# Point mutations in a minibinder against alpha-glucosidase SusB

Target, alpha-glucosidase SusB from Sphingobacteriaceae (possibly a single domain): MHTTLVKQLALYVTMYSPLQMAADLPENYEAHQDAFQFIKDVGVDWDDTKILEAEPGDYITIARKEKGKANWFIGAITDENSRQSLISLSFLDKGKKYATIIYKDGKDADWKTNPEAYTIEKRIVTSSSTLKLNLAKGGGAAISLIPVR

Starting minibinder, 63 residues: MSVEEKIEKLFRKHGVILEFKPREFLKNPEEFLNLFSDEQFKKFFGIEKSQFMKEVEKIIKEN

In silico complex, binder last:
């Protein structure tokens, strides 16, 4: 696999239908249960999709709204090149706050030399928030946005 | 440390980054907690609201 662990999480959002990632990596699942919480949280069906960034063959960032709920999920992936991405959350409902969990490539993550390095951040965001994402080579970011109230 | 710095560290202790100044939280901490259900708060912060509020009150009383 030419992907970091976090890019594999992001593919659950960026692909047309969810991948069965956990079935292929049982040891990684048990060793990284905190990161694989994203798979338990991510929706399996969508009623809105926003393409936030895209360059075919290079990178894509997609936000998807879970069917019948106000939950949003963002997946961002890159190719063999690392990149920084600045993501506006202006697609979120105005007047709502979101409990947000960001699964990020870790320091020195690299699909070849350090593919399982990740960090998890929690924030409270709104439609006026902007997120900075650092994607490793072969890397990604996976984000859950669950409204509070 | 100042009260504001202690509050910021309390949030970070529970893995949460504030996107606003601690003074805004300190104006009415219960208003912030009421944004969450008890279940949502425990899942997100990893502790009960009442336990978190006790830590906030301790910080306020010490300053």
């Amino acid at each position: 696999m030419h992907t970091t662990l976090v890019k594999q999480l992001a593919l659950y959002v960026t692909m047309y239908s969810p991948l069965q990632m956990a079935a292929d990596l049982p040891e990684n699942y048990e060793a990284h249960q905190d990161a694989f919480q994203f798979i338990k949280d991510v929706g399996v069906d969508w009623d809105d999709t926003k393409i936030l960034e895209a360059e075919p063959g290079d990178y894509i960032t997609i936000a998807r709204k879970e069917k019948g709920k106000a939950n949003w999920f963002i997946g961002a992936i890159t190719d063999e090149n690392s990149r920084q991405s600045l993501i506006s959350l202006s697609f979120l409902d105005k007047g709502k706050k979101y409990a947000t969990i960001i699964y990020k490539d870790g320091k020195d993550a690299d699909w070849k030399t350090n593919p399982e390095a990740y960090t998890i951040e929690k924030r409270i965001v709104t439609s006026s928030s902007t997120l900075k994402l650092n994607l490793a080579k072969g890397g990604g970011a996976a984000i859950s946005l669950i409204p509070v109230r | 440390m100042s009260v504001e710095e202690k509050i910021e560290k309390l949030f970070r202790k529970h893995g949460v980054i504030l996107e606003f100044k601690p003074r805004e939280f300190l104006k009415n901490p219960e208003e912030f907690l009421n944004l969450f259900s008890d279940e949502q708060f425990k899942k997100f912060f990893g502790i009960e609201k009442s336990q978190f509020m006790k830590e906030v009150e301790k910080i306020i009383k010490e300053n």

The site lay on strands and neighboring loops of the target. In the starting model, a binder loop carrying Ile17 and Glu19 ran along the target strand from Glu121 to Ile124. Binder Phe44 rested on target Ala99, Thr100, Ile101, Lys122 and Ile124, while binder Leu35 and Phe36 met the end of the target chain around Val148.

All structures and binding effects described here were predicted by computation, and none was measured in a laboratory. Each candidate carried one binder mutation and was compared with its parent, the best design up to that point.

## 1. p.Ile17Glu

With p.Ile17Glu, predicted binding was about unchanged from the parent. Like isoleucine, glutamate at this loop position lay against target Glu121 and Arg123 and shared a backbone hydrogen bond with target Lys122. New contacts elsewhere, including a salt bridge from binder Lys43 to target Asp41, brought no net benefit. The parent was kept.

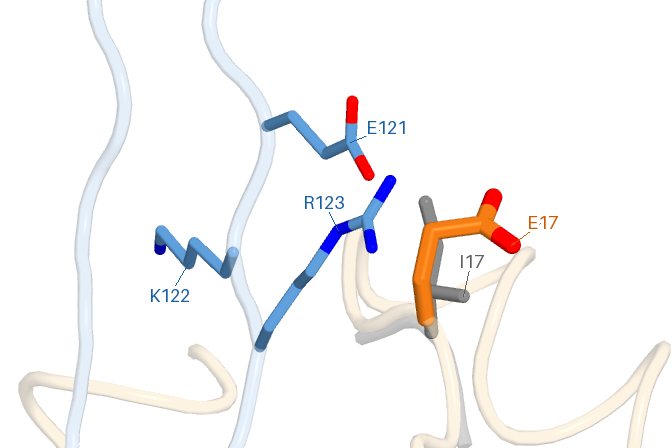
Binder p.Ile17Glu, with the old side chain in gray, the new one in orange, and target Glu121, Lys122 and Arg123 in blue. Throughout, dashed lines are the polar contacts of just the one model drawn; the description keeps to bonds found in a majority of the models.

## 2. p.Glu19Tyr

The p.Glu19Tyr candidate was predicted to be a weaker binder than the parent. Glutamate in this loop had touched target Arg123 and Ile124 and formed a salt bridge with the arginine. Tyrosine kept only the Ile124 contact. Losing the charge pair probably outweighed a new backbone hydrogen bond between binder Gly15 and target Lys122, and the mutation was dropped.

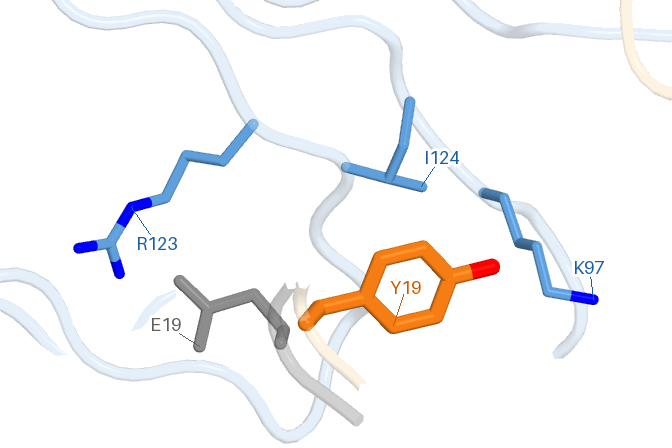
Binder p.Glu19Tyr with target Lys97, Arg123 and Ile124.

## 3. p.Leu35Gln

For p.Leu35Gln, computed affinity was higher than the parent's. Leucine in helix 3 had rested on target Val148 and made a backbone hydrogen bond with target Arg149. Glutamine preserved both and also lay against Arg149, while binder Phe32 gained contact with target Lys97. A longer, unbranched side chain may have fitted this end of the target better. This candidate became the parent.

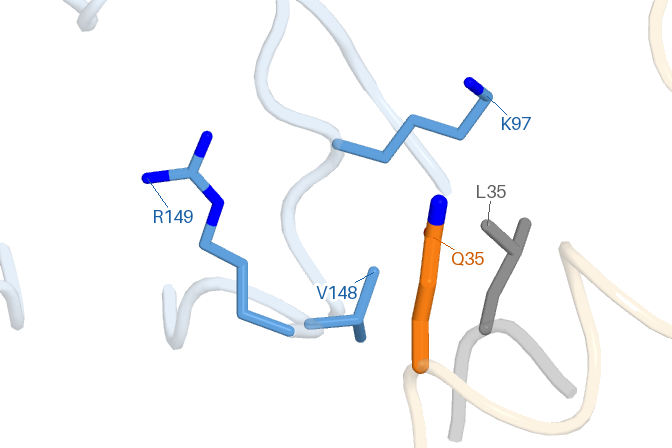
Binder p.Leu35Gln with target Lys97, Val148 and Arg149.

## 4. p.Glu48Asp

The prediction for p.Glu48Asp came back neutral. Neither acid held a lasting contact with the target from this loop position, so shortening the side chain while keeping its charge apparently mattered little. The parent stayed.

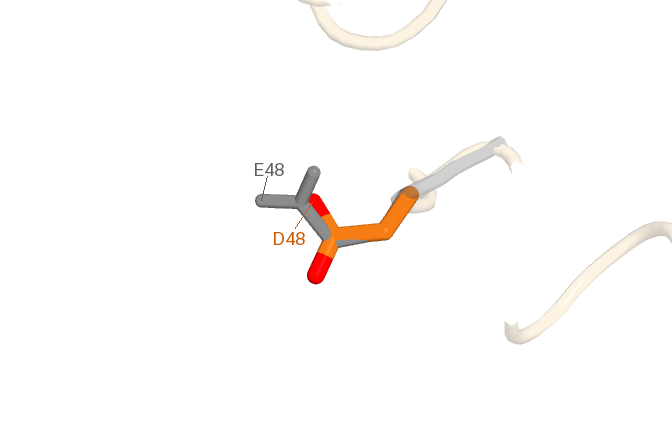
Binder p.Glu48Asp, with no target residue near enough to draw.

## 5. p.Ile17Thr

All told, the p.Ile17Thr candidate was expected to bind more weakly. Threonine retained the parent's backbone hydrogen bonds with target Lys122 and Ile124 and its contact with Arg123, but no longer reached target Glu121. Both isoleucine and glutamate had spanned Glu121 and Arg123, which suggested that reach mattered here. Binder Glu19 gained a backbone hydrogen bond to target Ser129, without making up the loss. The mutation was set aside.

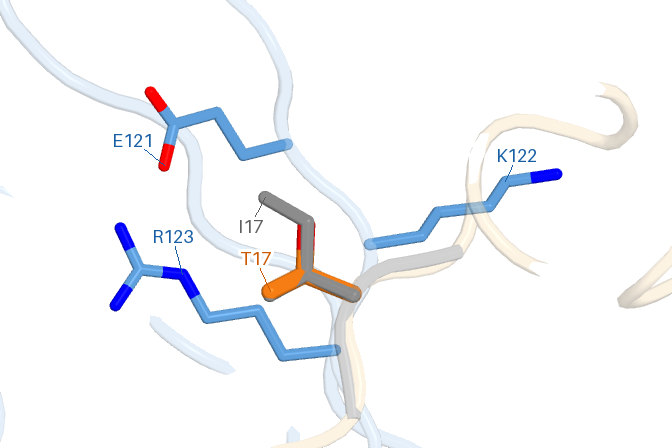
Binder p.Ile17Thr with target Glu121, Lys122 and Arg123.

## 6. p.Glu19Asp

With p.Glu19Asp, predicted binding improved greatly over the parent. Aspartate kept the salt bridge with target Arg123, the backbone hydrogen bond with Ile124 and the contact with Val125. It gave up packing against Arg123 and Ile124 but added a hydrogen bond to target Ser129. Elsewhere, binder Glu24 formed a salt bridge with target Lys97.

Being one methylene shorter probably placed the carboxylate where it could serve both the arginine and the serine, whereas tyrosine had offered no charge at all. The new parent carried p.Glu19Asp + p.Leu35Gln.

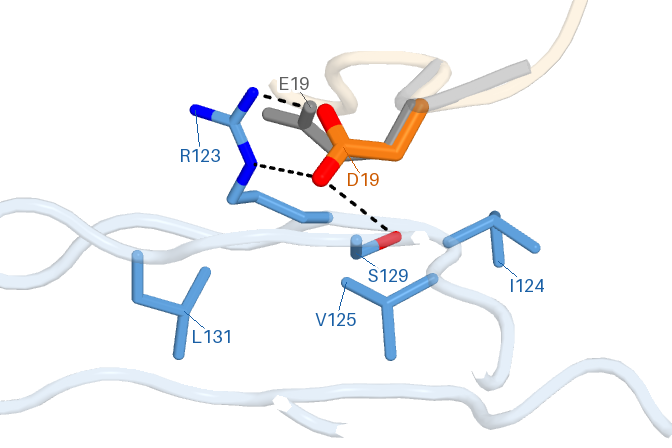
Binder p.Glu19Asp with target Arg123, Ile124, Val125, Ser129 and Leu131.

## 7. p.Gln35Met

The p.Gln35Met candidate was essentially no different from the parent in modelled binding. Methionine touched target Val148 and Arg149 as glutamine had, and regained a backbone hydrogen bond with Arg149 that the current parent lacked. The tie suggested that a long, flexible shape counted for more than the amide at this helix 3 position. Gln35 was retained.

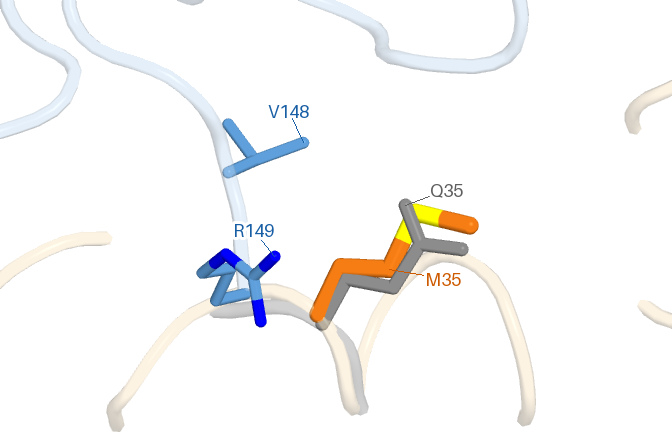
Binder p.Gln35Met with target Val148 and Arg149.

## 8. p.Phe20Ala

For p.Phe20Ala, computed affinity was far lower than the parent's. The phenyl ring had lain against target Lys97 and Ile124, and alanine made no persistent contact. The rest of the loop suffered too: binder Val16 and Leu18 came away from target Ile124, and binder Ile17 lost its backbone hydrogen bond to that residue.

The ring therefore seemed to help seat the whole loop on the strand. New contacts from binder Val16 to target Lys122 and binder Gln35 to target Lys97 did not compensate, and Phe20 stayed.

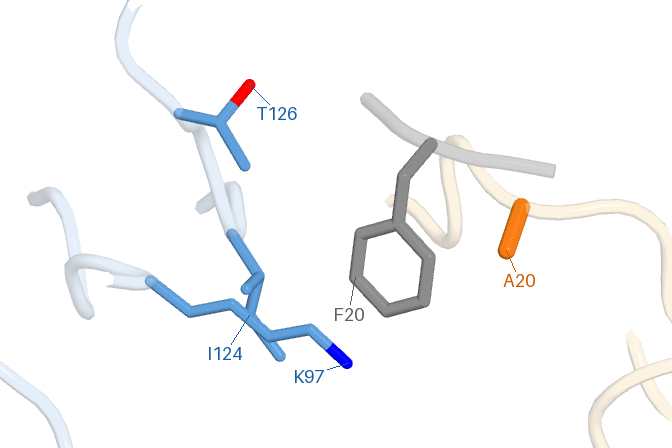
Binder p.Phe20Ala with target Lys97, Ile124 and Thr126.

## 9. p.Phe44Trp

The computed verdict on p.Phe44Trp was a loss. From helix 4, tryptophan covered the same target residues as phenylalanine (Ala99, Thr100, Ile101, Lys122 and Ile124), kept the backbone hydrogen bond to Lys122 and also reached Arg123. The contacts did not explain the decline, though the larger ring may have fitted less comfortably. The parent was kept.

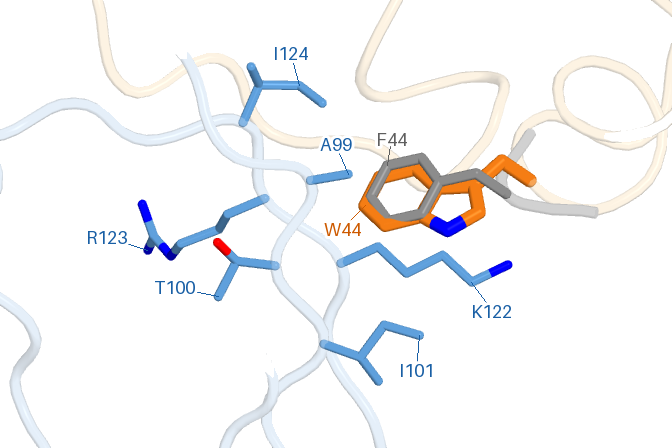
Binder p.Phe44Trp with target Ala99 to Ile101 and Lys122 to Ile124.

## 10. p.Val16Ala

Overall, the p.Val16Ala candidate was predicted to bind the target more weakly. Valine in the loop had sat against target Ile124, whereas alanine touched target Lys122 instead. Trimming two methyl groups probably removed a useful hydrophobic contact, and the mutation was not carried forward.

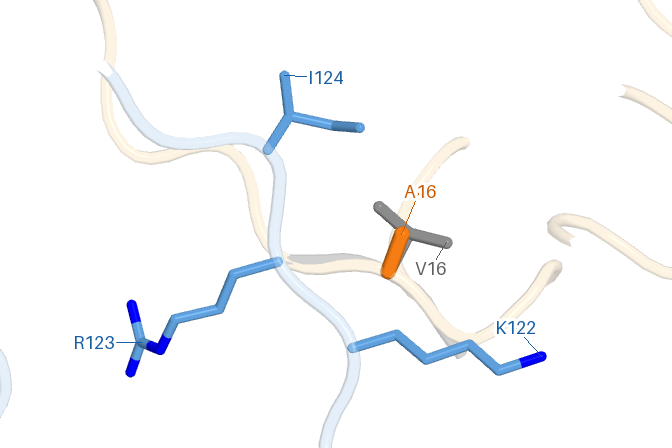
Binder p.Val16Ala with target Lys122, Arg123 and Ile124.

## 11. p.Asn34Asp

With p.Asn34Asp, modelled binding stayed level with the parent. Both residues only grazed target Arg149 from helix 3. The added negative charge formed no salt bridge, perhaps because it sat too far from the arginine's charged tip. Asn34 remained.

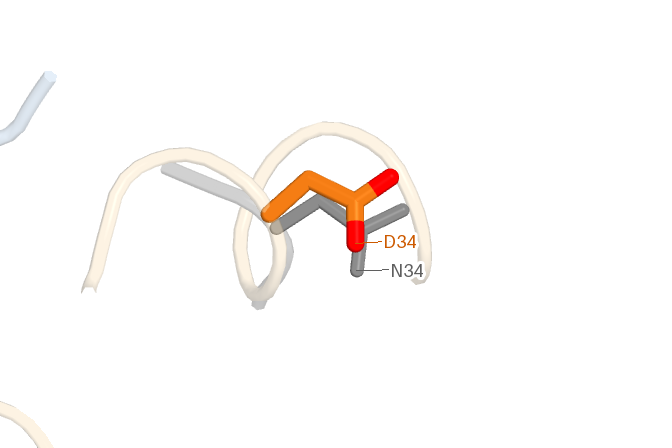
Binder p.Asn34Asp, with no target residue within drawing distance.

## 12. p.Val16Trp

The p.Val16Trp candidate was predicted to be a much weaker binder than the parent. Tryptophan touched target Lys122 and Arg123 in addition to Ile124. However, binder Ile17 and Asp19 lost their backbone hydrogen bonds with Ile124, and binder Leu18 lost its contact there.

The bulky indole probably pushed the loop out of its pairing with the strand, and new hydrogen bonds from binder Gly15, Gln35 and Gln40 did not offset this. With alanine also unfavorable, the position appeared to need an intermediate size. Val16 was kept.

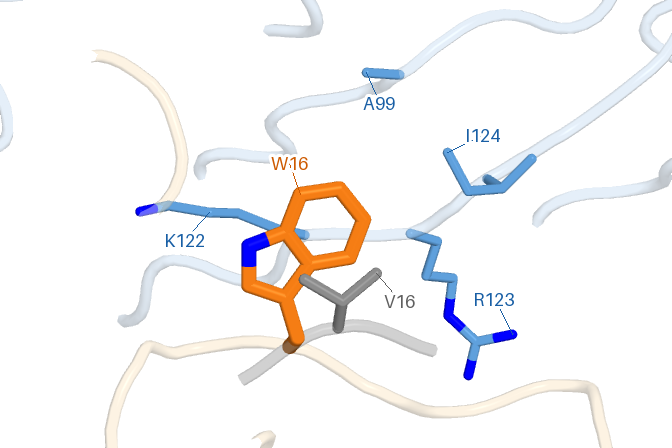
Binder p.Val16Trp with target Ala99, Lys122, Arg123 and Ile124.

## 13. p.Phe20Trp

For p.Phe20Trp, expected affinity fell far below the parent's. Tryptophan maintained the contacts with target Lys97 and Ile124 and extended to Thr126, but the salt bridge between binder Glu24 and target Lys97 disappeared. The larger ring may have disturbed the arrangement around that lysine. The mutation was discarded.

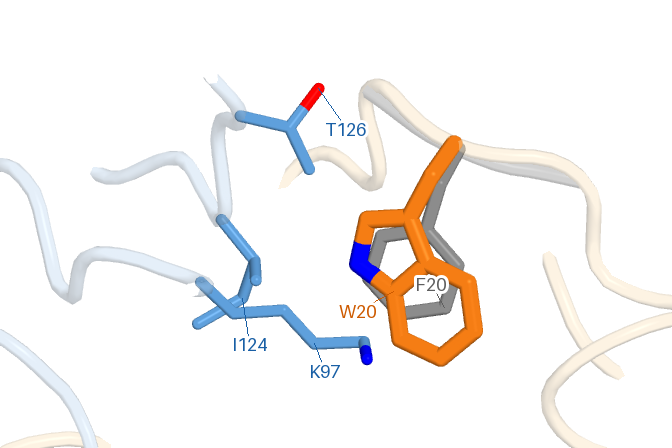
Binder p.Phe20Trp with target Lys97, Ile124 and Thr126.

## 14. p.Lys61Ala

The predicted effect of p.Lys61Ala was neutral. This helix 5 position had no sustained contact with the target as either lysine or alanine, consistent with its charge contributing little to the interface. The parent was unchanged.

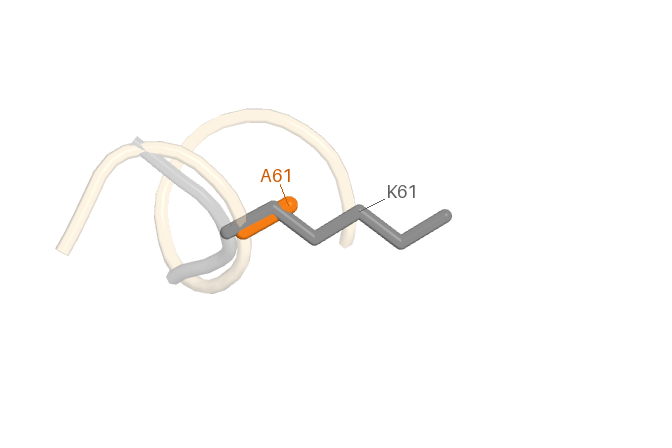
Binder p.Lys61Ala, with no target residue close enough to show.

## 15. p.Phe44Met

On balance, the p.Phe44Met candidate was expected to bind much as the parent did. Methionine kept contact with target Ala99, Ile101 and Lys122 but lost Thr100, Ile124 and the backbone hydrogen bond to Lys122. Other residues may have compensated, since binder Phe36 now touched Ile124 and binder Lys43 made a backbone hydrogen bond to Lys122. Phe44 was retained.

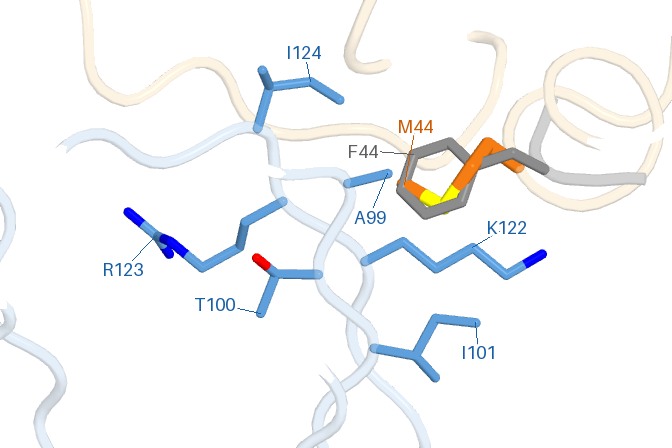
Binder p.Phe44Met with target Ala99 to Ile101 and Lys122 to Ile124.

## 16. p.Leu18Arg

With p.Leu18Arg, predicted binding weakened sharply. Leucine in the loop had nestled against target Ile124, which arginine only brushed. Binder Phe32 also lost contact with target Lys97, although binder Asp19 gained packing against target Arg123. A charged group was probably a poor match for the hydrophobic cluster around Ile124. The candidate was dropped.

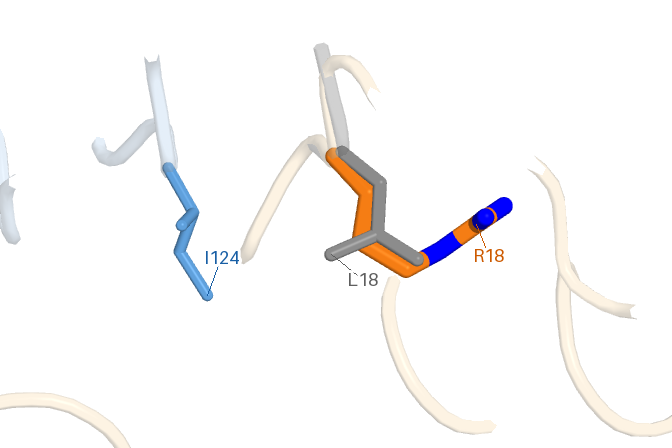
Binder p.Leu18Arg with target Ile124.

## 17. p.Phe44Leu

The p.Phe44Leu candidate was modelled as a weaker binder than the parent. Leucine still met target Ala99, Lys122 and Ile124 and kept the backbone hydrogen bond to Lys122, to which binder Lys43 now also bonded. It no longer reached target Thr100 or Ile101. Methionine had given up Thr100 without penalty, so Ile101 looked the more important loss, although tryptophan had shown that touching it was not sufficient. Phe44 stayed.

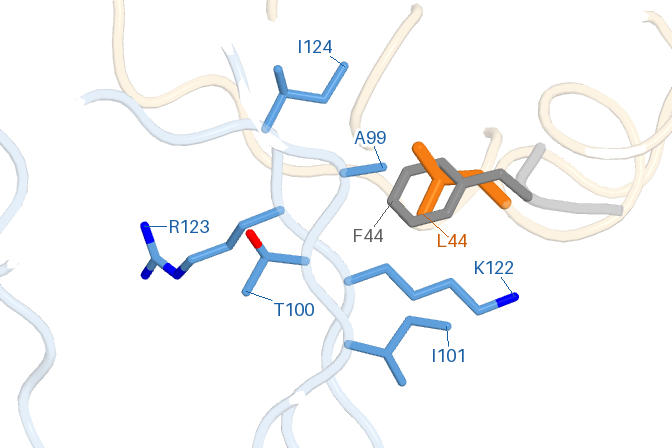
Binder p.Phe44Leu with target Ala99 to Ile101 and Lys122 to Ile124.

## 18. p.Gln40Arg

For p.Gln40Arg, computed affinity rose above the parent's. Glutamine in helix 4 had only skimmed target Ile146 and Pro147. Arginine hydrogen-bonded to the backbone of target Ile146, Pro147 and Val148 and lay against Val148, while binder Val16 gained contact with target Arg123. Arginine's length and its hydrogen-bond donors probably suited the backbone carbonyls of this segment. The mutation was adopted.

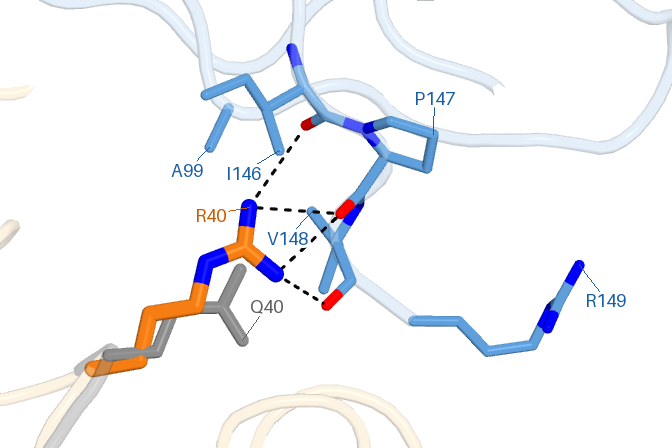
Binder p.Gln40Arg with target Ala99 and Ile146 to Arg149.

## Final design

The best design was p.Glu19Asp + p.Leu35Gln + p.Gln40Arg. It was predicted to bind far better than the starting minibinder, and its interface was modelled with confidence.

Final sequence: MSVEEKIEKLFRKHGVILDFKPREFLKNPEEFLNQFSDERFKKFFGIEKSQFMKEVEKIIKEN

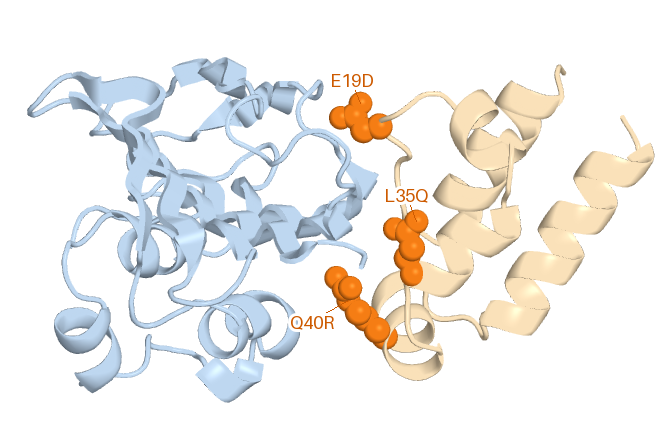
The whole final complex, with the target in pale blue, the binder in pale orange and the side chains that differ from the start as orange spheres.

## What this target wants from a binder

The predictions favored a binder loop, residues 16 to 20, paired backbone to backbone with target Lys122 and Ile124. Binder Val16, Leu18, Phe20, Phe32 and Phe44 gave Ile124 a hydrophobic surround. Binder position 17 did best with enough reach to span target Glu121 and Arg123, as isoleucine or glutamate. Position 19 favored a short acid that engaged target Arg123 and Ser129, and binder Glu24 paired with target Lys97.

In the binder's helices, the models preferred phenylalanine or methionine at 44, reaching target Ile101, and a long, unbranched residue at 35, beside target Val148 and Arg149. At 40 they favored arginine, bonding to the target backbone. The mutations tried at binder positions 34, 48 and 61 made little difference.

The predictions argued against removing the acid at binder position 19, putting arginine at 18, shrinking 16, 17 or 20, or using leucine at 44. They also disfavored tryptophan at 16, 20 and 44, where it touched more of the target yet lowered predicted affinity each time.